User: The target is a Bola-like protein from Malassezia: MRVPAILFRAPLVRAPARAFSTSMHVRTEAVTAEEKQGRIISILKAKFAPTDLQVEDISGGCGAFFAIMLTSHAFQGKSTIQAHRMVNKEIKDVIDDIHGLQLKTAAAPE

The starting antibody Fv, with heavy (HC) and light (LC) chains each numbered sequentially, is: VH: EVQLQESGTELVKPGASVKISCKASGYDSTLIEIHWVKQRPEQGLEWIGYIDPKKGLIKYNEKFKVKATLTADQSSSTAYMQLNSLTSEDSAVYFCKREDPTIPGIEYWGQGTTLTVSS VL: DIELTQSPSSLSASLGGKVTITCKASQDIDDDLGWYQHKPGKGPRLLIHYASRLAPGIPSRFRGSGSGRDYSFSISNLEGGDIATYYCLQVEDGETFGGGTKLEIK

Modelled complex:
Amino acid sequence: MRVPAILFRAPLVRAPARAFSTSMHVRTEAVTAEEKQGRIISILKAKFAPTDLQVEDISGGCGAFFAIMLTSHAFQGKSTIQAHRMVNKEIKDVIDDIHGLQLKTAAAPE
Amino acid sequence: EVQLQESGTELVKPGASVKISCKASGYDSTLIEIHWVKQRPEQGLEWIGYIDPKKGLIKYNEKFKVKATLTADQSSSTAYMQLNSLTSEDSAVYFCKREDPTIPGIEYWGQGTTLTVSS
Amino acid sequence: DIELTQSPSSLSASLGGKVTITCKASQDIDDDLGWYQHKPGKGPRLLIHYASRLAPGIPSRFRGSGSGRDYSFSISNLEGGDIATYYCLQVEDGETFGGGTKLEIK
């Protein structure tokens, strides 16, 4: 499914926004979003050695909302909430500056 | 939004058993990790355990391992907690709760079930 | 099991003031700690998770800090609506509530 089902969580919606709403603000948020994305990817690769990882800004370039999907052996035997806590704990310093997060985690088969 | 609806207030005799329900409704009807919490005025809050029927996981606080039995019915999106061999120490308000699986810091709590054990 | 020692068990403060509550774990819980507000007749409300992160919709006058075994929680600019009992909760291994702190505002 190429359609970003992760992207349609209603509670995460604000005007994209916000439009924030000036070219300076847009430029700043786009730079910040790319830096946040790269930092999240680096941390999750190091900590979970995922067999599949996607990190996307779902706020239209504002860096305010991210969708993360990852598959890792580290999630074997973990409840959904436990796996999500493991991820949130590792990236908490990065996500202090974002407004929303969608997570999908899966245990890798052996 | 998920809502958790618990069964109503119960008045029971010592030695009996009771089964408290927690029904999930809303956009995500799948039961995942439902926690149970006991509240008494003098004792505060105590975690009883959780059940995640999709993953086949159950965990109990050791203090409640004999007292409580957690089960679930996924077809009705309802979790249950049975309390056995009731004593006055079991008189309390019992909450169920679930975290949002994707948005950190969002939790859903039932309204609480008041259990009174008296002769 | 992991024990949490929460202090003090009760305190009294003035409107507009600040209070601090502490929570000490029996072992390192790696920031897997939350702070809850509980008022009579209502379910508990999560204020802080991961030791220091505000839950969505919680005002910044609530603050959490600490690491390892030692954690603190503060409320600044106290309001009448802050009258409640406050609990820490560890979620590192199972869950354990602290003993609670009853806050009165005079």
């Amino acid at each position: 499914m190429r359609v970003p089902a992760i992207l349609f969580r209603a509670p995460l919606v604000r005007a994209p926004a916000r439009a924030f709403s000036t070219s300076m603000h847009v430029r700043t948020e786009a730079v910040t979003a790319e830096e946040k994305q790269g930092r999240i990817i680096s941390i999750l690769k190091a900590k979970f050695a995922p067999t599949d990882l996607q990190v996307e800004d779902i706020s239209g370039g504002c860096g305010a909302f991210f969708a993360i999907m990852l598959t890792s052996h580290a999630f074997q035997g973990k409840s959904t909430i436990q796996a999500h806590r493991m991820v949130n704990k590792e990236i908490k310093d990065v996500i202090d500056d974002i407004h929303g997060l969608q997570l999908k985690t899966a245990a890798a088969p052996e | 939004e998920v809502q958790l609806q618990e069964s109503g207030t119960e008045l029971v005799k010592p030695g009996a058993s009771v089964k408290i329900s927690c029904k999930a409704s809303g956009y995500d009807s799948t039961l995942i990790e439902i926690h149970w919490v006991k509240q008494r005025p003098e004792q505060g809050l105590e975690w009883i355990g959780y059940i995640d029927p999709k993953k086949g996981l159950i965990k109990y606080n050791e203090k409640f391992k004999v007292k409580a039995t957690l089960t679930a019915d996924q077809s009705s999106s309802t979790a249950y907690m049975q309390l056995n061999s009731l004593t006055s120490e079991d008189s309390a308000v019992y909450f169920c709760k679930r975290e949002d699986p994707t948005i950190p810091g969002i939790e859903y709590w039932g309204q609480g079930t008041t259990l009174t054990v008296s002769s | 099991d992991i024990e949490l020692t929460q202090s003090p068990s009760s305190l009294s403060a003035s409107l507009g003031g600040k209070v601090t509550i502490t929570c000490k774990a029996s072992q390192d819980i790696d920031d897997d700690l939350g702070w809850y507000q509980h008022k009579p007749g209502k379910g508990p409300r999560l204020l802080i998770h991961y030791a220091s992160r505000l839950a969505p919709g919680i005002p910044s006058r609530f603050r959490g800090s600490g690491s390892g075994r030692d954690y603190s929680f503060s409320i600044s600019n106290l309001e009448g609506g802050d009258i409640a009992t406050y609990y820490c909760l560890q979620v590192e291994d199972g869950e354990t509530f602290g003993g609670g702190t009853k806050l009165e505002i005079k």

Model: All structures and binding outcomes here are computed predictions, not assay measurements.

User: What's the binding outcome of HC D100L/LC D31F?

Model: No meaningful shift is predicted. HC D100 only grazes target I81, and leucine finds no lasting contact. LC F31 gives up the aspartate's salt bridge to target K92, while LC Y50 gains packing against target K89 and K92, which may compensate. The starting design remains the template.

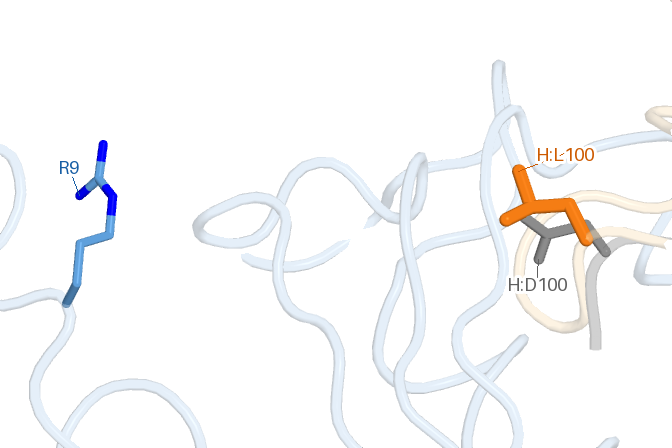
HC D100L near target R9, with the old side chain gray, the new one orange and target residues blue. Each close-up shows one of several predicted models, with close polar atoms joined by dashes; the text counts only contacts that most of the models share.

User: If HC E99D/D100Y/T102N went in, would the complex be more or less stable?

Model: About equally stable, as modelled. The shorter HC D99 still rests against target I81 but loses the salt bridge to target R85. HC Y100 makes no stable contact, and HC N102 only brushes the target strand where threonine packs against Q102 and L103. Gains elsewhere, including a hydrogen bond from HC E33 to the target I81 backbone, may offset this. The template stays.

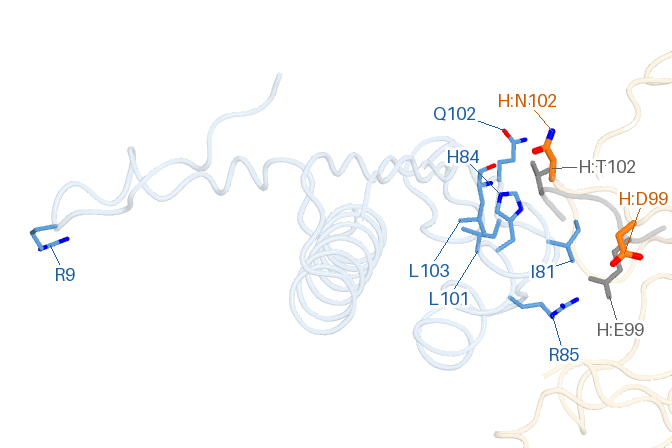
HC T102N and E99D with target residues including I81, R85, Q102 and L103.

User: Assess whether HC Y50K/D52S/L57R is likely to gain or lose affinity.

Model: Likely to lose a great deal, and no reliable pose emerges. In the template, these CDR-H2 residues lie by target S79, T80 and Q82, with HC L57 packed against S79. Adding positive charge and removing an acid plausibly suits this lysine-rich surface poorly, though no single change can be blamed. None is kept.

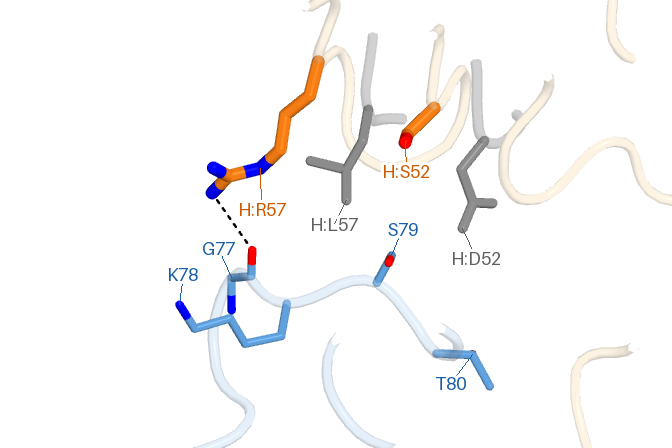
HC L57R and D52S beside target G77, K78, S79 and T80.

User: Is binding lost with HC P101I/P104I?

Model: No, it's predicted to be preserved. In CDR-H3, HC I101 loses the proline's backbone hydrogen bond to target H84. HC I104 keeps the packing on target N88 and L101 and adds L103, a natural partner for a hydrophobic side chain. The effects may cancel, and the template is unchanged.

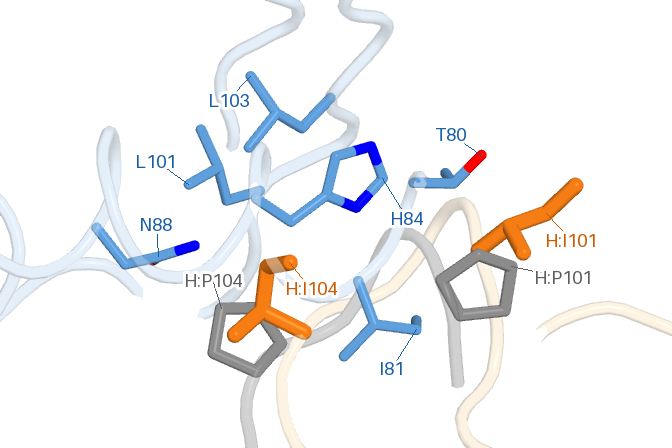
HC P104I and P101I with target residues including H84, N88, L101 and L103.

User: Is HC Y27V/L57P/LC D32N an upgrade or a downgrade?

Model: A predicted downgrade, so it is dropped. HC position 27 has no lasting target contact either way. HC P57 packs against target G77 instead of S79, and neutral LC N32 loses the salt bridge to target K89, merely grazing R85. The missing charge is a plausible cause, but the other changes may contribute.

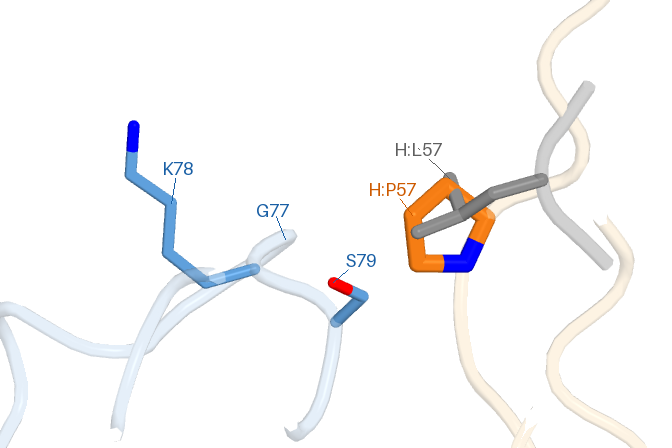
HC L57P beside target G77, K78 and S79.

User: What does HC Y50I/LC D30N/D31Y do to binding?

Model: A large reduction is predicted, with no trustworthy pose. The template's CDR-L1 aspartates, LC D30 and D31, pair with K89 and K92 on a target helix, and both charges disappear. HC Y50, lightly touching target Q82, also loses its ring. Either loss could matter, and the template stays.

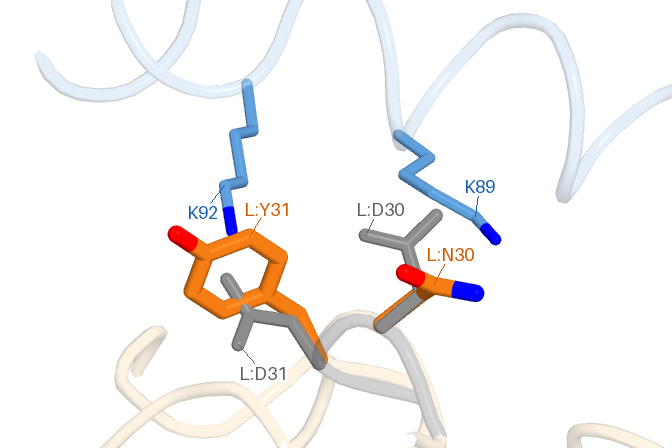
LC D30N and D31Y overlaid on the earlier design's pose, with target K89 and K92.

User: With HC I103G/LC D30A, would the complex be more or less stable?

Model: More stable, by prediction. LC A30 trades the salt bridge to target K89 for a backbone hydrogen bond to it. HC I103 only grazes target L101, and glycine makes no stable contact, but may let CDR-H3 settle differently. Neighboring HC P104 gains a backbone hydrogen bond to target H99, while HC E33 and Y50 gain bonds to target Q82. This variant becomes the template.

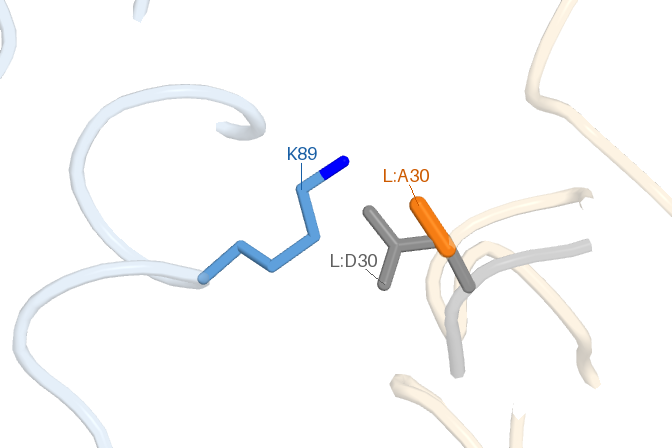
LC D30A beside target K89.

User: Is HC E33D likely to gain or lose affinity?

Model: Likely to gain. In CDR-H1, the glutamate hydrogen-bonds to target S79 and Q82. Aspartate gives up Q82, keeps the S79 bond and the packing on target I81, and adds hydrogen bonds to the backbone of T80 and I81. The shorter acid appears to fit the start of this helix, where backbone NH groups typically lack partners. HC I32 also regains packing on target T80. The change joins the template.

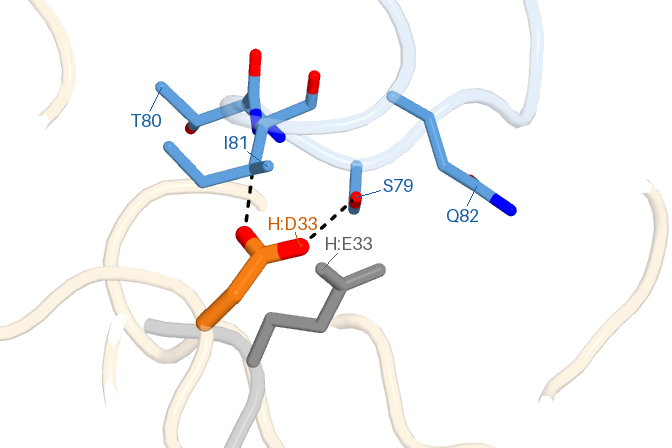
HC E33D with target S79, T80, I81 and Q82.

User: Is binding lost with HC K54D/E99D/LC D32E?

Model: No, a gain is predicted. The longer LC E32 forms salt bridges with both target R85 and K89, where aspartate reaches only K89. HC D99 keeps its packing on target I81 but releases R85, as does LC E95, while LC Y50 gains packing and a hydrogen bond there. HC position 54 only skims target T80 either way, though an acid may suit the basic surroundings. The credit can't be divided, and all three enter the template.

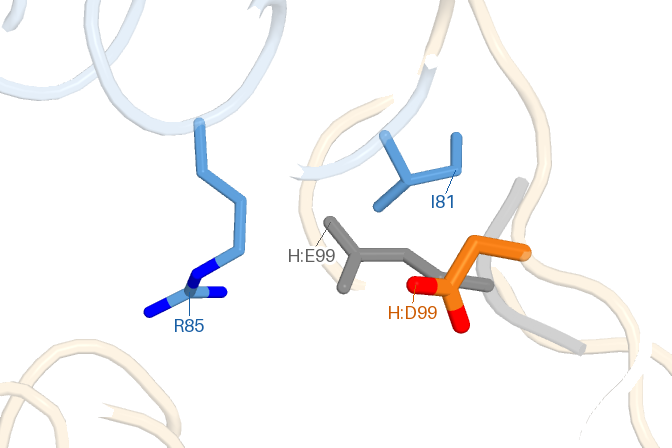
HC E99D with target I81 and R85.

User: Is LC V91L an upgrade or a downgrade?

Model: Neither; the prediction is a sideways move. In CDR-L3, leucine packs against target R85, which valine only brushes. The extra contact apparently adds little, and the template keeps valine.

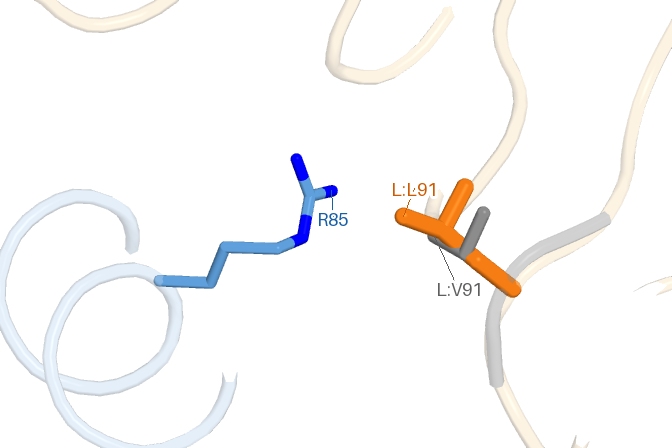
LC V91L beside target R85.

User: What's the binding outcome of HC P101A?

Model: A predicted reduction. Alanine keeps the backbone hydrogen bond to target H84, so the local contacts don't explain it. Farther away, HC I106 gains packing on target H99, and LC R53 loses a salt bridge to target D96. Since isoleucine is tolerated here alongside HC P104I, side-chain bulk may matter more than proline's rigidity. Proline stays.

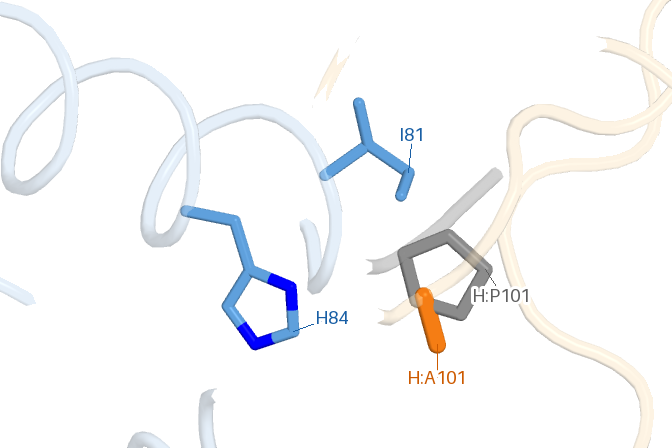
HC P101A with target I81 and H84.

User: If LC A30D went in, would the complex be more or less stable?

Model: About equally stable in the model. Aspartate keeps the backbone hydrogen bond to target K89 and restores the salt bridge, perhaps redundantly, since LC E32 already pairs with that lysine. This hints that HC I103G drives the earlier paired gain, although the background now differs. The template keeps alanine.

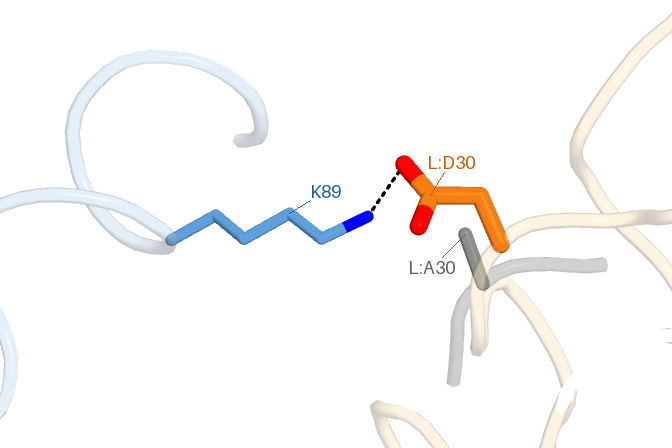
LC A30D beside target K89.

User: Assess whether HC D33E/LC E32H is likely to gain or lose affinity.

Model: Likely to lose heavily, with no dependable pose. The variant replaces both the aspartate fitted to target S79, T80 and I81 and the glutamate bridging target R85 and K89. Earlier templates accommodate HC E33, so putting a mostly neutral histidine between those positive charges may be the greater cost. Neither change is kept.

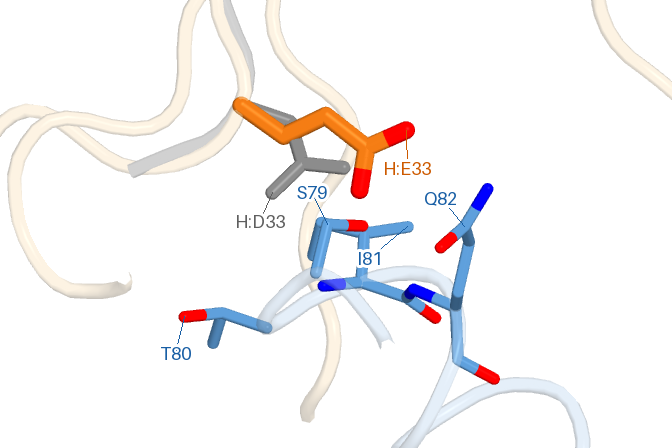
HC D33E overlaid on the earlier design's pose, with target S79, T80, I81 and Q82.

User: Is binding lost with LC Y50K/R53P/V91I?

Model: Yes, predicted binding declines, and the pose shifts. In CDR-L2, LC Y50 packs against target R85 and K89 and hydrogen-bonds to the R85 backbone. LC R53 pairs with target D96 and leans on K92 despite their like charges. Neither replacement holds a contact, and lysine may be repelled by the helix. LC I91, like valine, only grazes target R85, whose salt bridge passes from LC E32 to HC D99. The template stands.

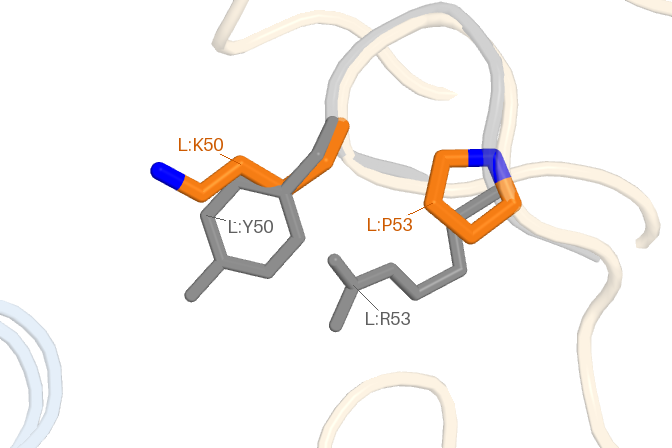
LC R53P and Y50K, with the old binder overlaid on the new pose and no target residue close enough to draw.

User: Is HC D52E/D54T/P104D an upgrade or a downgrade?

Model: A large predicted downgrade, so it is discarded. HC E52 keeps the aspartate's hydrogen bonds to target T80, but HC D33 and K55 lose theirs. HC T54 removes a charge and a faint touch on T80. HC D104 loses the packing on target N88, and an acid may be ill suited to a spot that accepts proline or isoleucine. The causes can't be separated.

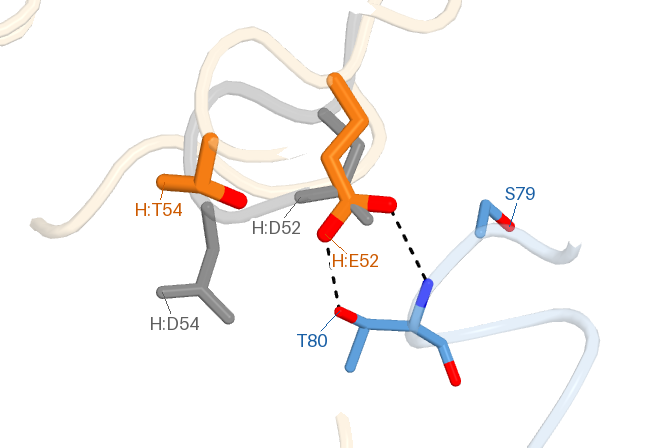
HC D52E and D54T with target S79 and T80.

User: Which design is best overall?

Model: The template carrying HC E33D/K54D/E99D/I103G and LC D30A/D32E, which is predicted to bind far better than the start, with a confidently modelled interface.

Its sequence is: VH: EVQLQESGTELVKPGASVKISCKASGYDSTLIDIHWVKQRPEQGLEWIGYIDPDKGLIKYNEKFKVKATLTADQSSSTAYMQLNSLTSEDSAVYFCKRDDPTGPGIEYWGQGTTLTVSS VL: DIELTQSPSSLSASLGGKVTITCKASQDIADELGWYQHKPGKGPRLLIHYASRLAPGIPSRFRGSGSGRDYSFSISNLEGGDIATYYCLQVEDGETFGGGTKLEIK

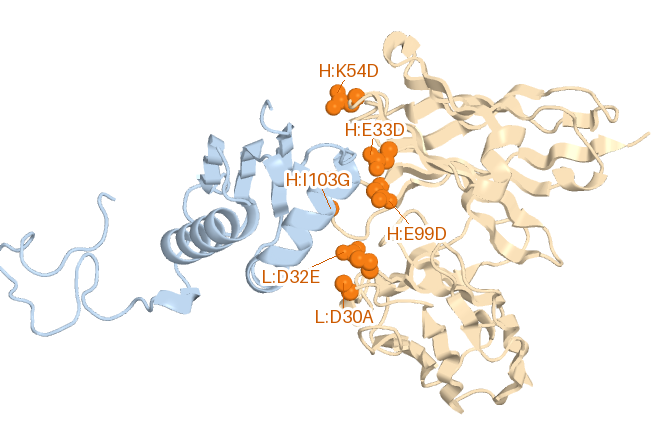
The final complex, with the target pale blue, the binder pale orange and side chains that differ from the start as orange spheres.

User: What does this target want from a binder?

Model: The predictions favor acids of the right length at two sites. Target S79, T80 and I81 suit a short aspartate at HC 33, supported by hydrogen bonds from HC D52 and K55 and packing from HC I32, Y50 and L57. Target R85 and K89 suit a longer glutamate at LC 32, with an aromatic LC Y50 against them and LC R53 reaching target D96. Between these sites, CDR-H3 does well with glycine at HC 103 and nonpolar residues at HC 101 and 104, facing target H84 and N88.

The predictions disfavor alanine at HC 101. From combined changes, they also argue against neutralizing LC 32, adding positive charge to CDR-H2, replacing either chain's Y50 or putting an acid at HC 104. Extra contacts at LC 30 or 91 bring no predicted benefit.